Biochemist: The target is a DUF3768 domain-containing protein from Cyanophyceae: MTNQTEKNSTAQICALNDKFRQTFDAKLGKVVITQVVGCLNTNQLQKLLQAVKQFSDFNENNDPWKEHDMGKIELFDEKFFFKIDYFDRQKYQQGIGSEEPYNVDKTFRVMTIMLASEY

The starting nanobody, numbered sequentially, is: EVQLVESGGGLVQPGGSLRLSCAASGFDVSLFTMGWFRQAPGQEREFVAAIRVPFDITDYSDSAEGRFTISRDNAKNTVYLQMNSLKPEDTGVYFCAREKRGSPPFDFDVWGQGTQVTVSS

The two are predicted to dock like this:
Amino acid sequence: MTNQTEKNSTAQICALNDKFRQTFDAKLGKVVITQVVGCLNTNQLQKLLQAVKQFSDFNENNDPWKEHDMGKIELFDEKFFFKIDYFDRQKYQQGIGSEEPYNVDKTFRVMTIMLASEY
Amino acid sequence: EVQLVESGGGLVQPGGSLRLSCAASGFDVSLFTMGWFRQAPGQEREFVAAIRVPFDITDYSDSAEGRFTISRDNAKNTVYLQMNSLKPEDTGVYFCAREKRGSPPFDFDVWGQGTQVTVSS
């Protein structure tokens, strides 16, 4: 029972993270790029954002939680990460994390795209 | 029950070395970012080192860089802090901590009780 409930919550979190990453849906959260990533030219940034949306190389080594909340992208001889953090919607300005990442009404997602060296 | 238990502290002369251990129970250390913090009397806890999942990227405070090494032994469910070239400034209580899953960075939700490190001049 408890293990099945956790697996159901993980699957819900994974689906929400995939949807948010693939669509940048503002109802689910916001996408932030670091200053260094913002210095990419327009073509490079568009390619990076597309690679984030199309990312599918999740495995047990890089995604042991099976939530699809973080990944590594290699482009332009650089290494980038995307990482989704779960904030409480009501306490987002205070930086408080969500206790219910599967619950879209209580969770505001922030996906940060950064150089791996910035992590 | 989730617990972190630190050990390996003690009295050491300047220039000496200590290896701190943080034995975890109730969860798998390989799935969480783990950190070491320290606190001198009358001071706020300060960050010392972290090992970040899933890529095991290590991060150190300025004072620890080059002297301390954080590591993890998944088979023993234990995190270590190897401290070399110890200075009197390193004196304090050292805490192991677990970062909360999915929260913003540096949101640590489980703490050990600490182990005393004393570097006497």
């Amino acid at each position: 029972m408890t293990n099945q409930t956790e697996k159901n919550s993980t699957a819900q979190i994974c689906a929400l993270n995939d949807k948010f990453r693939q669509t940048f849906d503002a109802k689910l959260g916001k996408v932030v790029i670091t200053q260094v990533v913002g210095c990419l030219n327009t073509n490079q940034l568009q390619k990076l954002l597309q690679a984030v949306k199309q990312f599918s190389d999740f495995n047990e080594n890089n995604d042991p939680w099976k939530e699809h909340d973080m990944g590594k992208i290699e482009l332009f001889d650089e290494k980038f990460f995307f990482k989704i953090d779960y904030f409480d919607r009501q306490k987002y300005q205070q930086g408080i994390g969500s206790e219910e990442p599967y619950n879209v009404d209580k969770t505001f997602r922030v996906m940060t795209i950064m150089l791996a060296s910035e992590y | 029950e989730v617990q972190l238990v630190e050990s390996g502290g003690g009295l050491v002369q300047p220039g000496g070395s200590l290896r701190l251990s943080c034995a975890a129970s109730g969860f798998d250390v390989s799935l969480f970012t783990m950190g070491w913090f320290r606190q001198a009397p009358g001071q706020e806890r300060e960050f010392v080192a972290a090992i970040r999942v899933p890529f095991d990227i290590t991060d150190y405070s300025d004072s620890a860089e080059g002297r301390f090494t954080i590591s993890r032994d998944n088979a023993k469910n234990t995190v270590y802090l190897q401290m070399n070239s110890l200075k009197p400034e390193d004196t304090g209580v050292y805490f192991c901590a677990r970062e909360k899953r999915g929260s913003p960075p540096f949101d640590f939700d489980v703490w050990g009780q600490g182990t005393q490190v004393t570097v006497s001049s």

Structural biologist: All structures and binding outcomes here are computed, and none is measured.

Biochemist: Do R101L and G102V, in CDR3, make the nanobody bind better?

Structural biologist: Arg101 rests against the target's Trp65 and forms salt bridges with its Glu67 and Asp69, while Gly102 hydrogen-bonds to target Tyr86, backbone to backbone. No, predicted binding is worse. No reliable pose emerges, and either the lost charge or the branched valine could be responsible.

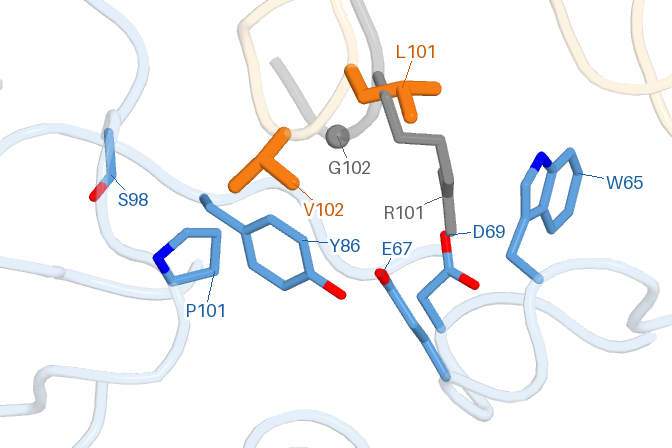
R101L and G102V are overlaid on the baseline pose near target Trp65, Glu67, Asp69 and Tyr86, with old side chains gray, new ones orange and target residues blue. Dashes in these pictures mark polar contacts in a single prediction; only those that persist from model to model count as bonds in the text.

Biochemist: I only have budget for improvements. Does L31V with R101I qualify?

Structural biologist: Leu31, in CDR1, touches target Pro64 and Trp65, with a backbone hydrogen bond to the latter, which Arg101 also contacts. It doesn't; predicted binding drops sharply. The candidate cannot be placed confidently, though losing the salt bridges is a plausible cause.

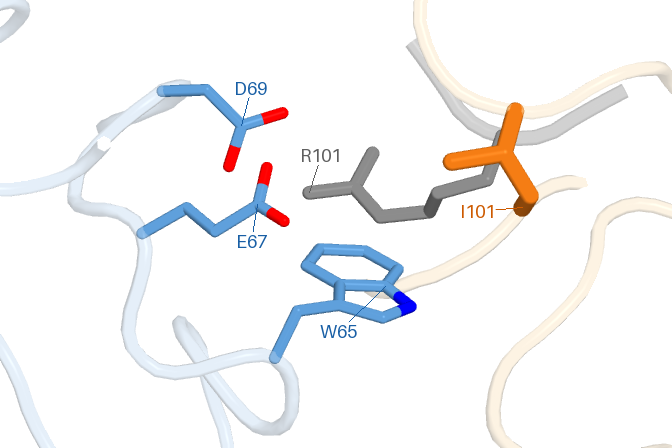
R101I is overlaid on the baseline pose beside target Trp65, Glu67 and Asp69.

Biochemist: If we make R101M alone, do we lose affinity?

Structural biologist: This isolates the arginine and its contacts with target Trp65, Glu67 and Asp69. Yes, predicted affinity falls steeply, and the pose is uncertain. Methionine is long and flexible but neutral, which suggests that this acidic patch needs a positive charge.

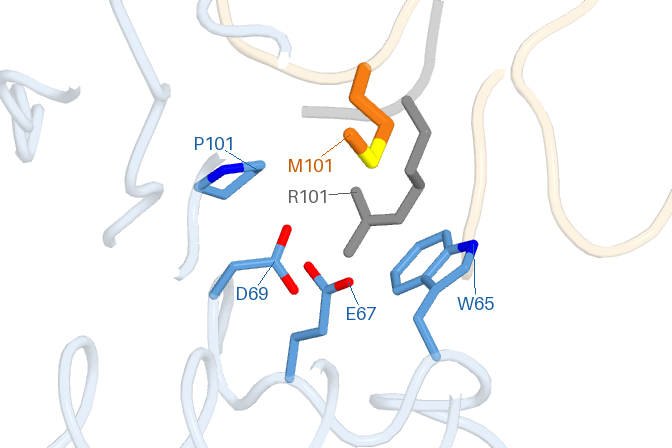
R101M is overlaid on the baseline pose near target Trp65, Glu67 and Asp69.

Biochemist: Is G102H tolerated without loss of affinity?

Structural biologist: Gly102 offers only its backbone bond to target Tyr86. Yes, and predicted affinity even improves, making this the baseline. Histidine hydrogen-bonds to target Glu67 and lies against Glu67, Tyr86 and Pro101, apparently filling space that glycine leaves empty. Binder Phe55 and Pro104 also gain contacts with target Lys72 and Ile96, respectively.

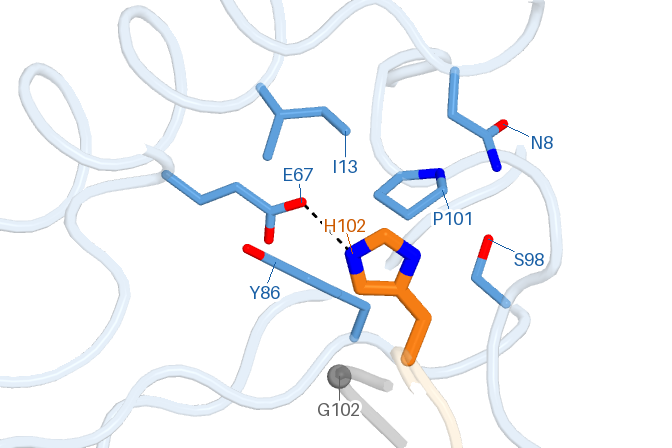
G102H is shown with target Glu67, Tyr86 and Pro101.

Biochemist: Is binding enhanced by L31K with F32Y?

Structural biologist: Both CDR1 residues lean on target Trp65, and Leu31 also meets target Pro64. Yes, modelled binding is enhanced, and both mutations carry forward. The new residues keep those contacts, while binder Arg101 loses its bridge to target Asp69, so the contacts don't explain the gain.

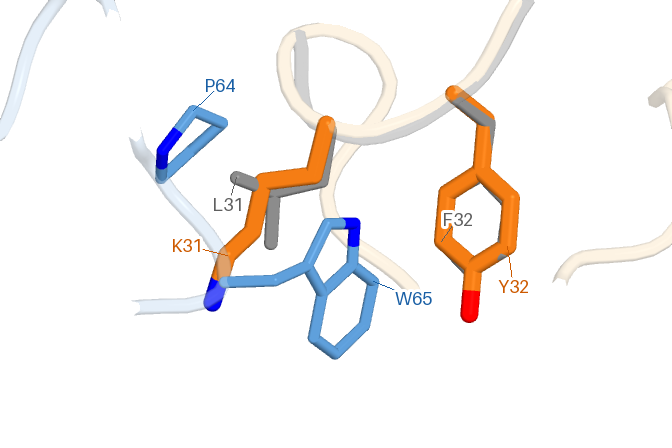
L31K and F32Y are shown beside target Pro64 and Trp65.

Biochemist: Do F55D and R101K make it bind better?

Structural biologist: Phe55, in CDR2, nestles among target Asn62, Met70, Gly71, Lys72 and Phe81, while Arg101 holds target Trp65 and Glu67. No, predicted binding is far worse. Lysine keeps arginine's partners, but aspartate trades all the ring's packing for a salt bridge to target Lys72. That trade is the likelier cause, although neither mutation is isolated.

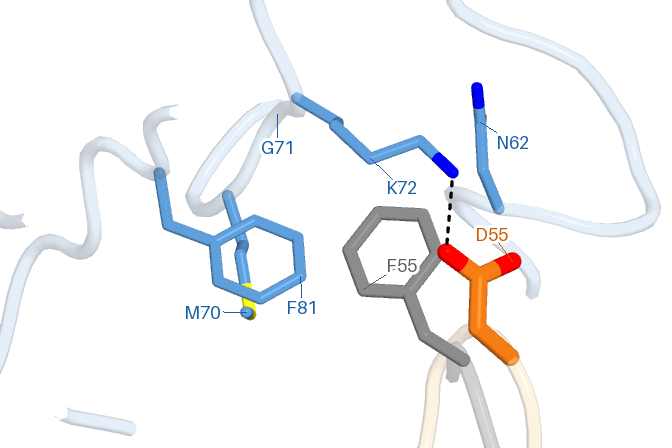
F55D is shown among target Asn62, Met70, Lys72 and Phe81.

Biochemist: Does P54S with I57F earn a place in my budget?

Structural biologist: In CDR2, Pro54 touches target Asn62 and Pro64, and Ile57 touches target Tyr119. It doesn't; computed binding goes down a long way. Phenylalanine reaches target Phe81 and Tyr119, but serine only grazes target Asn61, Asn62 and Met70. Losing proline's packing and rigidity may outweigh anything the larger ring adds.

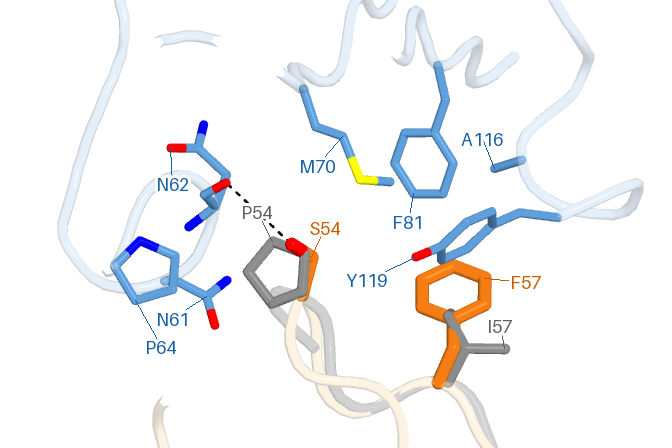
P54S and I57F are shown with target Asn62, Pro64, Phe81 and Tyr119.

Biochemist: If we make Y32M, F55I and H102W, do we lose affinity?

Structural biologist: Tyr32 meets target Trp65, Phe55 fills the target's Met70 patch, and His102 bonds to target Glu67. Yes, predicted affinity falls heavily. Methionine and tryptophan preserve the old contacts, tryptophan adds target Ile13, and binder Arg101 regains target Asp69. Isoleucine, however, retains only target Phe81, pointing to lost aromatic packing as the probable cost.

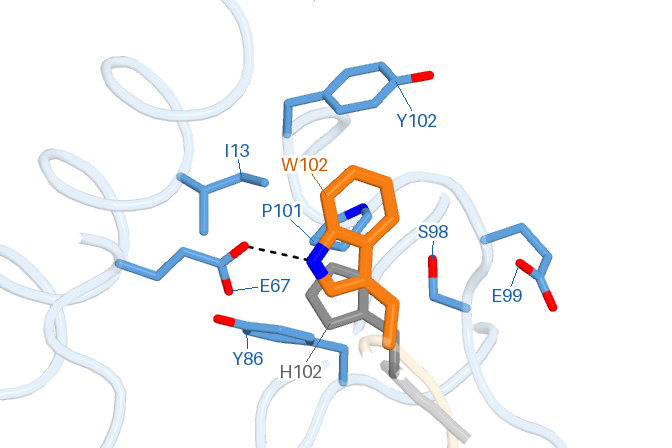
H102W is shown with target Ile13, Glu67, Tyr86 and Pro101.

Biochemist: Are Y32L, P54L and R101F tolerated together?

Structural biologist: Tyr32 and Arg101 share target Trp65, Arg101 pairs with target Glu67, and Pro54 meets target Asn62 and Pro64. No, much of the predicted affinity is lost. There is no dependable pose to interpret, but removing the arginine's charge could be enough.

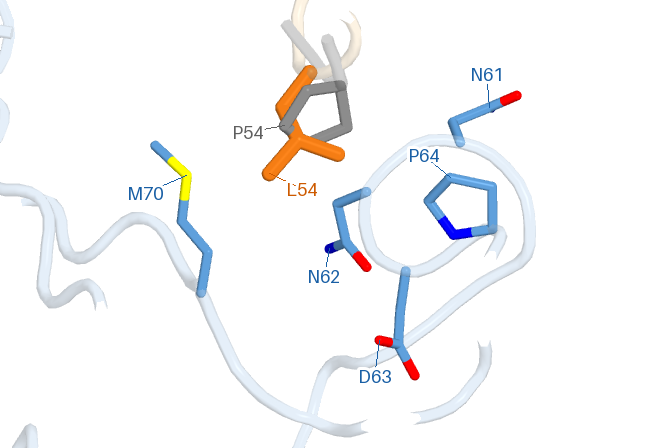
P54L is shown near target Asn62, Pro64 and Met70.

Biochemist: Is binding enhanced by F55L with R101Y?

Structural biologist: Phe55 covers the patch around target Met70 and Phe81, and Arg101 engages target Trp65 and Glu67. No, modelled binding is greatly diminished. The new contacts are unresolved, but leucine presumably covers less surface, and tyrosine cannot replace a salt bridge.

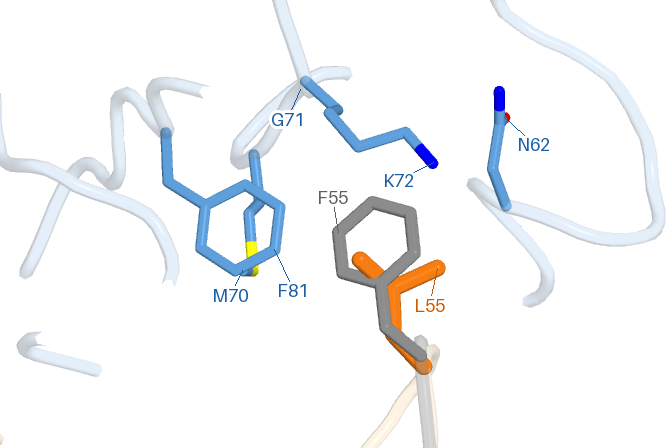
F55L is shown among target Met70, Lys72 and Phe81.

Biochemist: Do R101N and P104Y give better binding?

Structural biologist: Arg101 has its bridge to target Glu67, whereas Pro104, further along CDR3, only brushes target Gly95 and Gly97. No, binding is predicted to be much worse, with no convincing pose. Short, neutral asparagine could account for that, so the tyrosine's effect stays unknown.

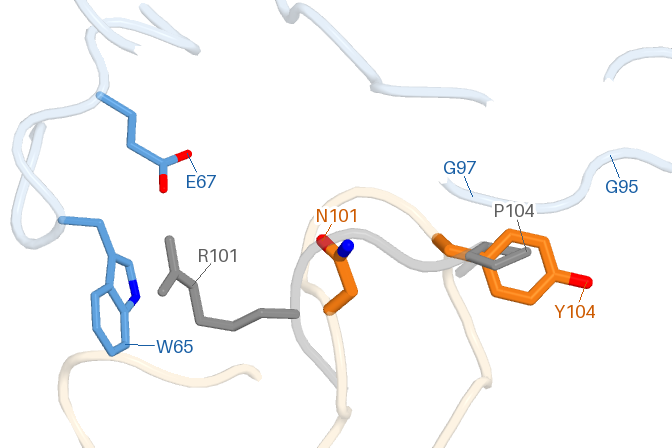
P104Y and R101N are overlaid on the baseline pose near target Trp65, Glu67, Gly95 and Gly97.

Biochemist: Does P54V with R101V qualify as an improvement?

Structural biologist: Both old residues contact one target loop, Pro54 at its Asn62 and Pro64, and Arg101 at its Trp65 and Glu67. It doesn't; expected binding drops severely. The model settles on no clear arrangement, and the missing positive charge is again a suspect.

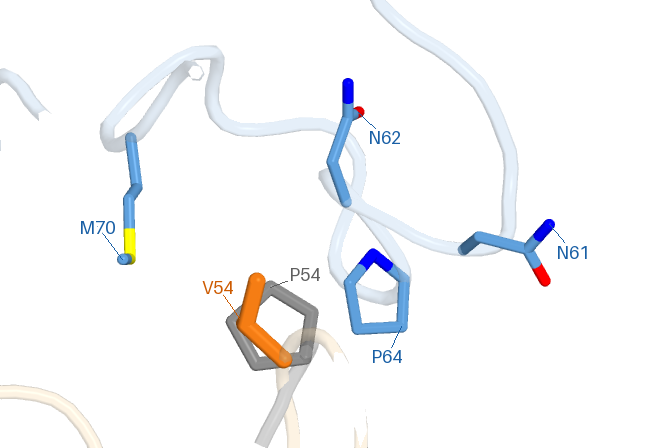
P54V is shown beside target Asn61, Asn62 and Pro64.

Biochemist: If we make Y32W and H102N, do we lose affinity?

Structural biologist: Tyr32 touches target Trp65, and His102 contacts target Glu67, Tyr86 and Pro101. No, predicted affinity is about the same, so the baseline stays. Tryptophan still meets Trp65. Asparagine lies against Tyr86 and hydrogen-bonds to the target's Asp69 and its Ile84 and Tyr86 backbones, perhaps substituting one polar network for another.

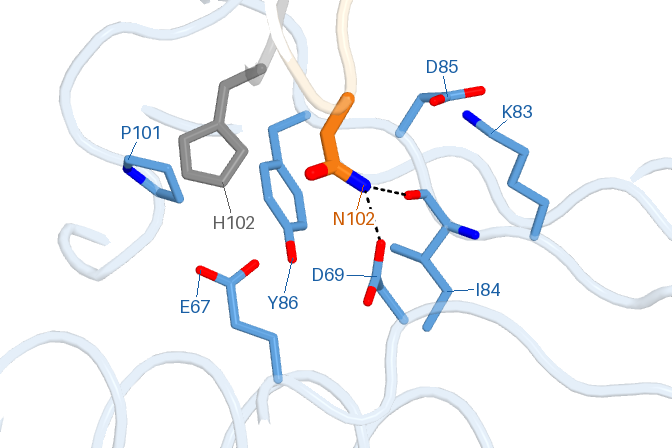
H102N is shown with target Glu67, Asp69, Ile84 and Tyr86.

Biochemist: Are D28T, V53A and F55Y tolerated without loss of affinity?

Structural biologist: Asp28, in CDR1, has no lasting target contact, Val53 makes a backbone hydrogen bond to target Tyr119, and Phe55 occupies the target's Met70 patch. Yes, and computed affinity even improves, so all three enter the baseline. Threonine finds no steady partner, and alanine only skims Tyr119. Tyrosine keeps the ring's packing and adds a hydrogen bond to the backbone of target Lys72, a plausible benefit that this combination cannot isolate.

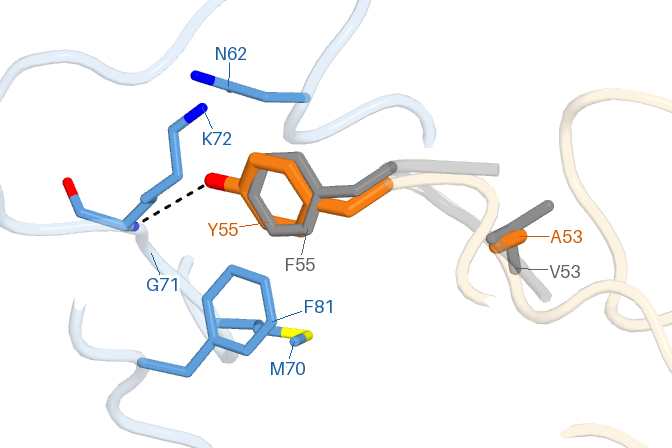
F55Y and V53A are shown with target Asn62, Met70, Lys72 and Phe81.

Biochemist: Do Y55V and I57Y make it bind better?

Structural biologist: Tyr55 has that packing and hydrogen bond, and Ile57 rests on target Phe81 and Tyr119. No, predicted binding is far weaker. Valine touches target Met70, Phe81 and Tyr119 but loses Asn62, Gly71 and Lys72. Binder Tyr57 meets target Phe81 and Ala116, and binder Arg101 regains target Asp69, yet neither seems to make up for the ring at 55.

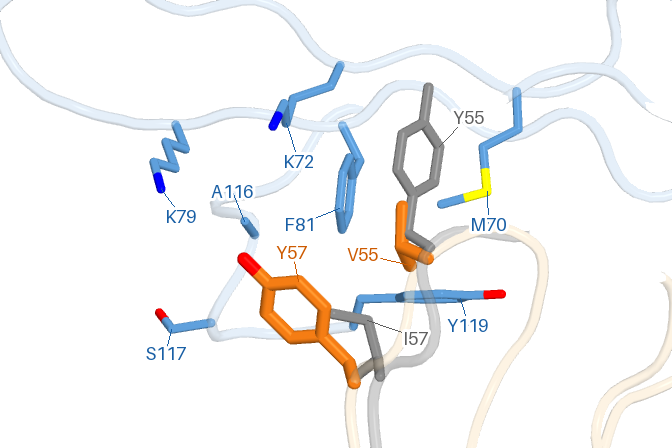
Y55V and I57Y are shown with target Met70, Phe81, Ala116 and Tyr119.

Biochemist: Does A53V with P105H qualify for my budget?

Structural biologist: Ala53 hardly reaches target Tyr119, and Pro105, in CDR3, has no stable target contact. It qualifies; predicted binding goes up, and this becomes the baseline. The restored valine still only skims Tyr119, while histidine sits against target Gly95 and hydrogen-bonds to its backbone. Binder Pro104 gains target Asp85, and binder Pro54 loses target Pro64. The wider CDR3 footprint may explain the gain, though valine could contribute.

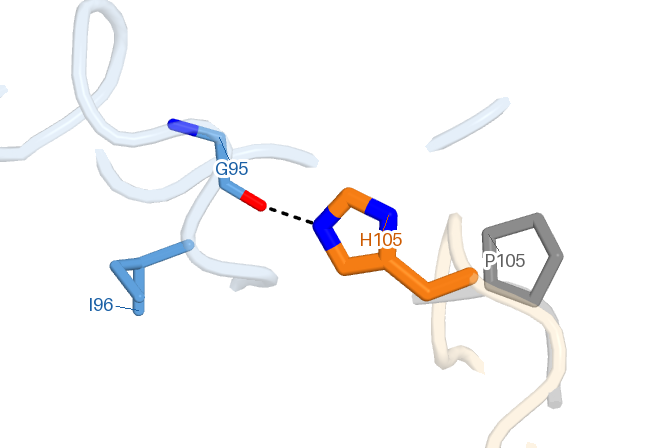
P105H is shown beside target Gly95 and Ile96.

Biochemist: If we make K31L, Y32E and Y55W, do we lose affinity?

Structural biologist: Lys31 and Tyr32 lie against target Trp65, and Tyr55 bonds to the backbone of target Lys72. Yes, modelled affinity falls sharply. Leucine preserves lysine's contacts, but glutamate nearly loses Trp65, and tryptophan keeps the packing at 55 without the hydrogen bond. Either loss could matter.

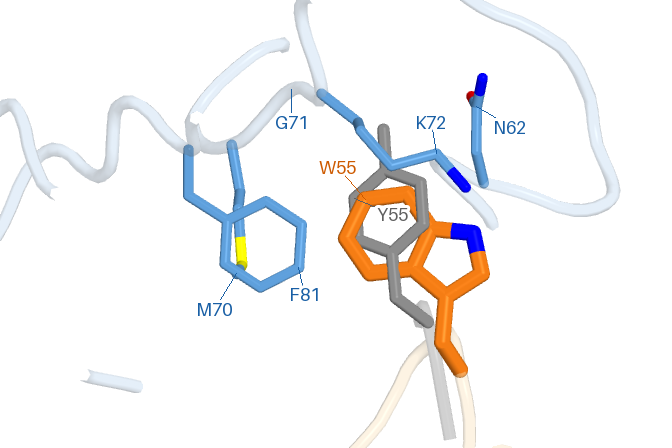
Y55W is shown among target Asn62, Met70, Lys72 and Phe81.

Biochemist: Is Y32H with R101E tolerated?

Structural biologist: Both old residues touch target Trp65, and Arg101 pairs with target Glu67. No, the predicted loss of affinity is large. Histidine maintains the Trp65 contact, but glutamate puts a negative charge beside Glu67, probably turning attraction into repulsion.

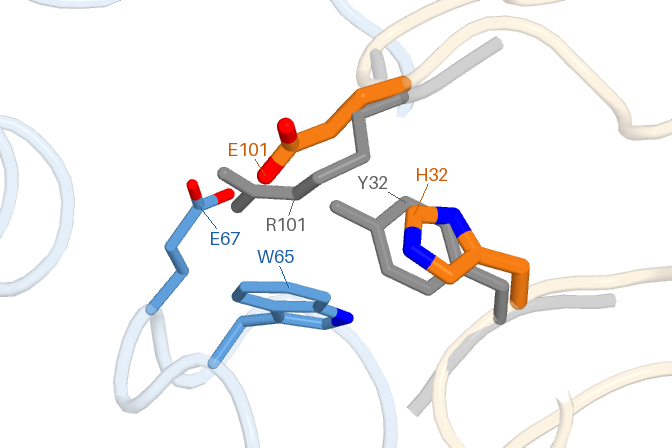
R101E and Y32H are shown with target Trp65 and Glu67.

Biochemist: Is binding enhanced by K31M with P54S?

Structural biologist: Lys31 contacts target Pro64 and Trp65, and Pro54 rests on target Asn62. No, predicted binding is diminished. Methionine keeps lysine's contacts, serine hydrogen-bonds to the Asn62 backbone, and binder Arg52 gains a hydrogen bond to target Tyr119. Those contacts don't explain the decline, though a looser CDR2 without proline might.

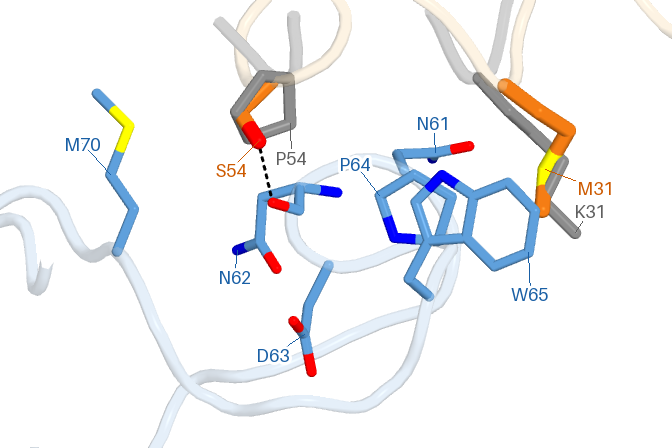
K31M and P54S are shown with target Asn62, Pro64 and Trp65.

Biochemist: Which candidate ranks highest overall?

Structural biologist: The baseline carrying D28T, L31K, F32Y, F55Y, G102H and P105H has a confidently modelled interface and is predicted to bind far better than the start: EVQLVESGGGLVQPGGSLRLSCAASGFTVSKYTMGWFRQAPGQEREFVAAIRVPYDITDYSDSAEGRFTISRDNAKNTVYLQMNSLKPEDTGVYFCAREKRHSPHFDFDVWGQGTQVTVSS

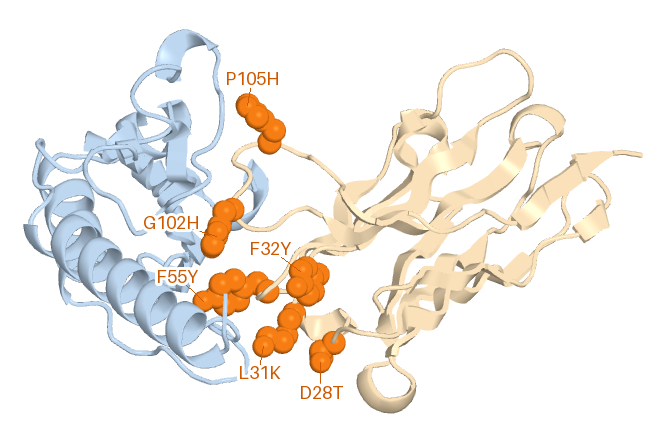
The whole final complex is shown with the target pale blue, the binder pale orange and side chains that differ from the start as orange spheres.

Biochemist: So what does this target want from a binder?

Structural biologist: The predictions favor two anchors. One is arginine at binder position 101, lying against target Trp65 and pairing with target Glu67. The other is an aromatic ring at 55, on the patch around target Met70 and Phe81, preferably tyrosine, which also bonds to the target backbone.

Around them, they favor histidines at 102 and 105 that combine packing with hydrogen bonds, although asparagine may serve at 102. They also favor an aromatic residue at 32 against target Trp65, with lysine beside it at 31, and proline at 54. Binder Arg52 and Ile57 cover target Tyr119, binder Lys100 pairs with target Glu99, and binder Pro104 meets target Phe87.

The clearest thing to avoid is a neutral or acidic residue at 101. Aliphatic or acidic residues at 55 and replacements for Pro54 also accompany weaker predicted binding, though always alongside other mutations. An added hydrogen bond or salt bridge looks most useful when the existing packing survives.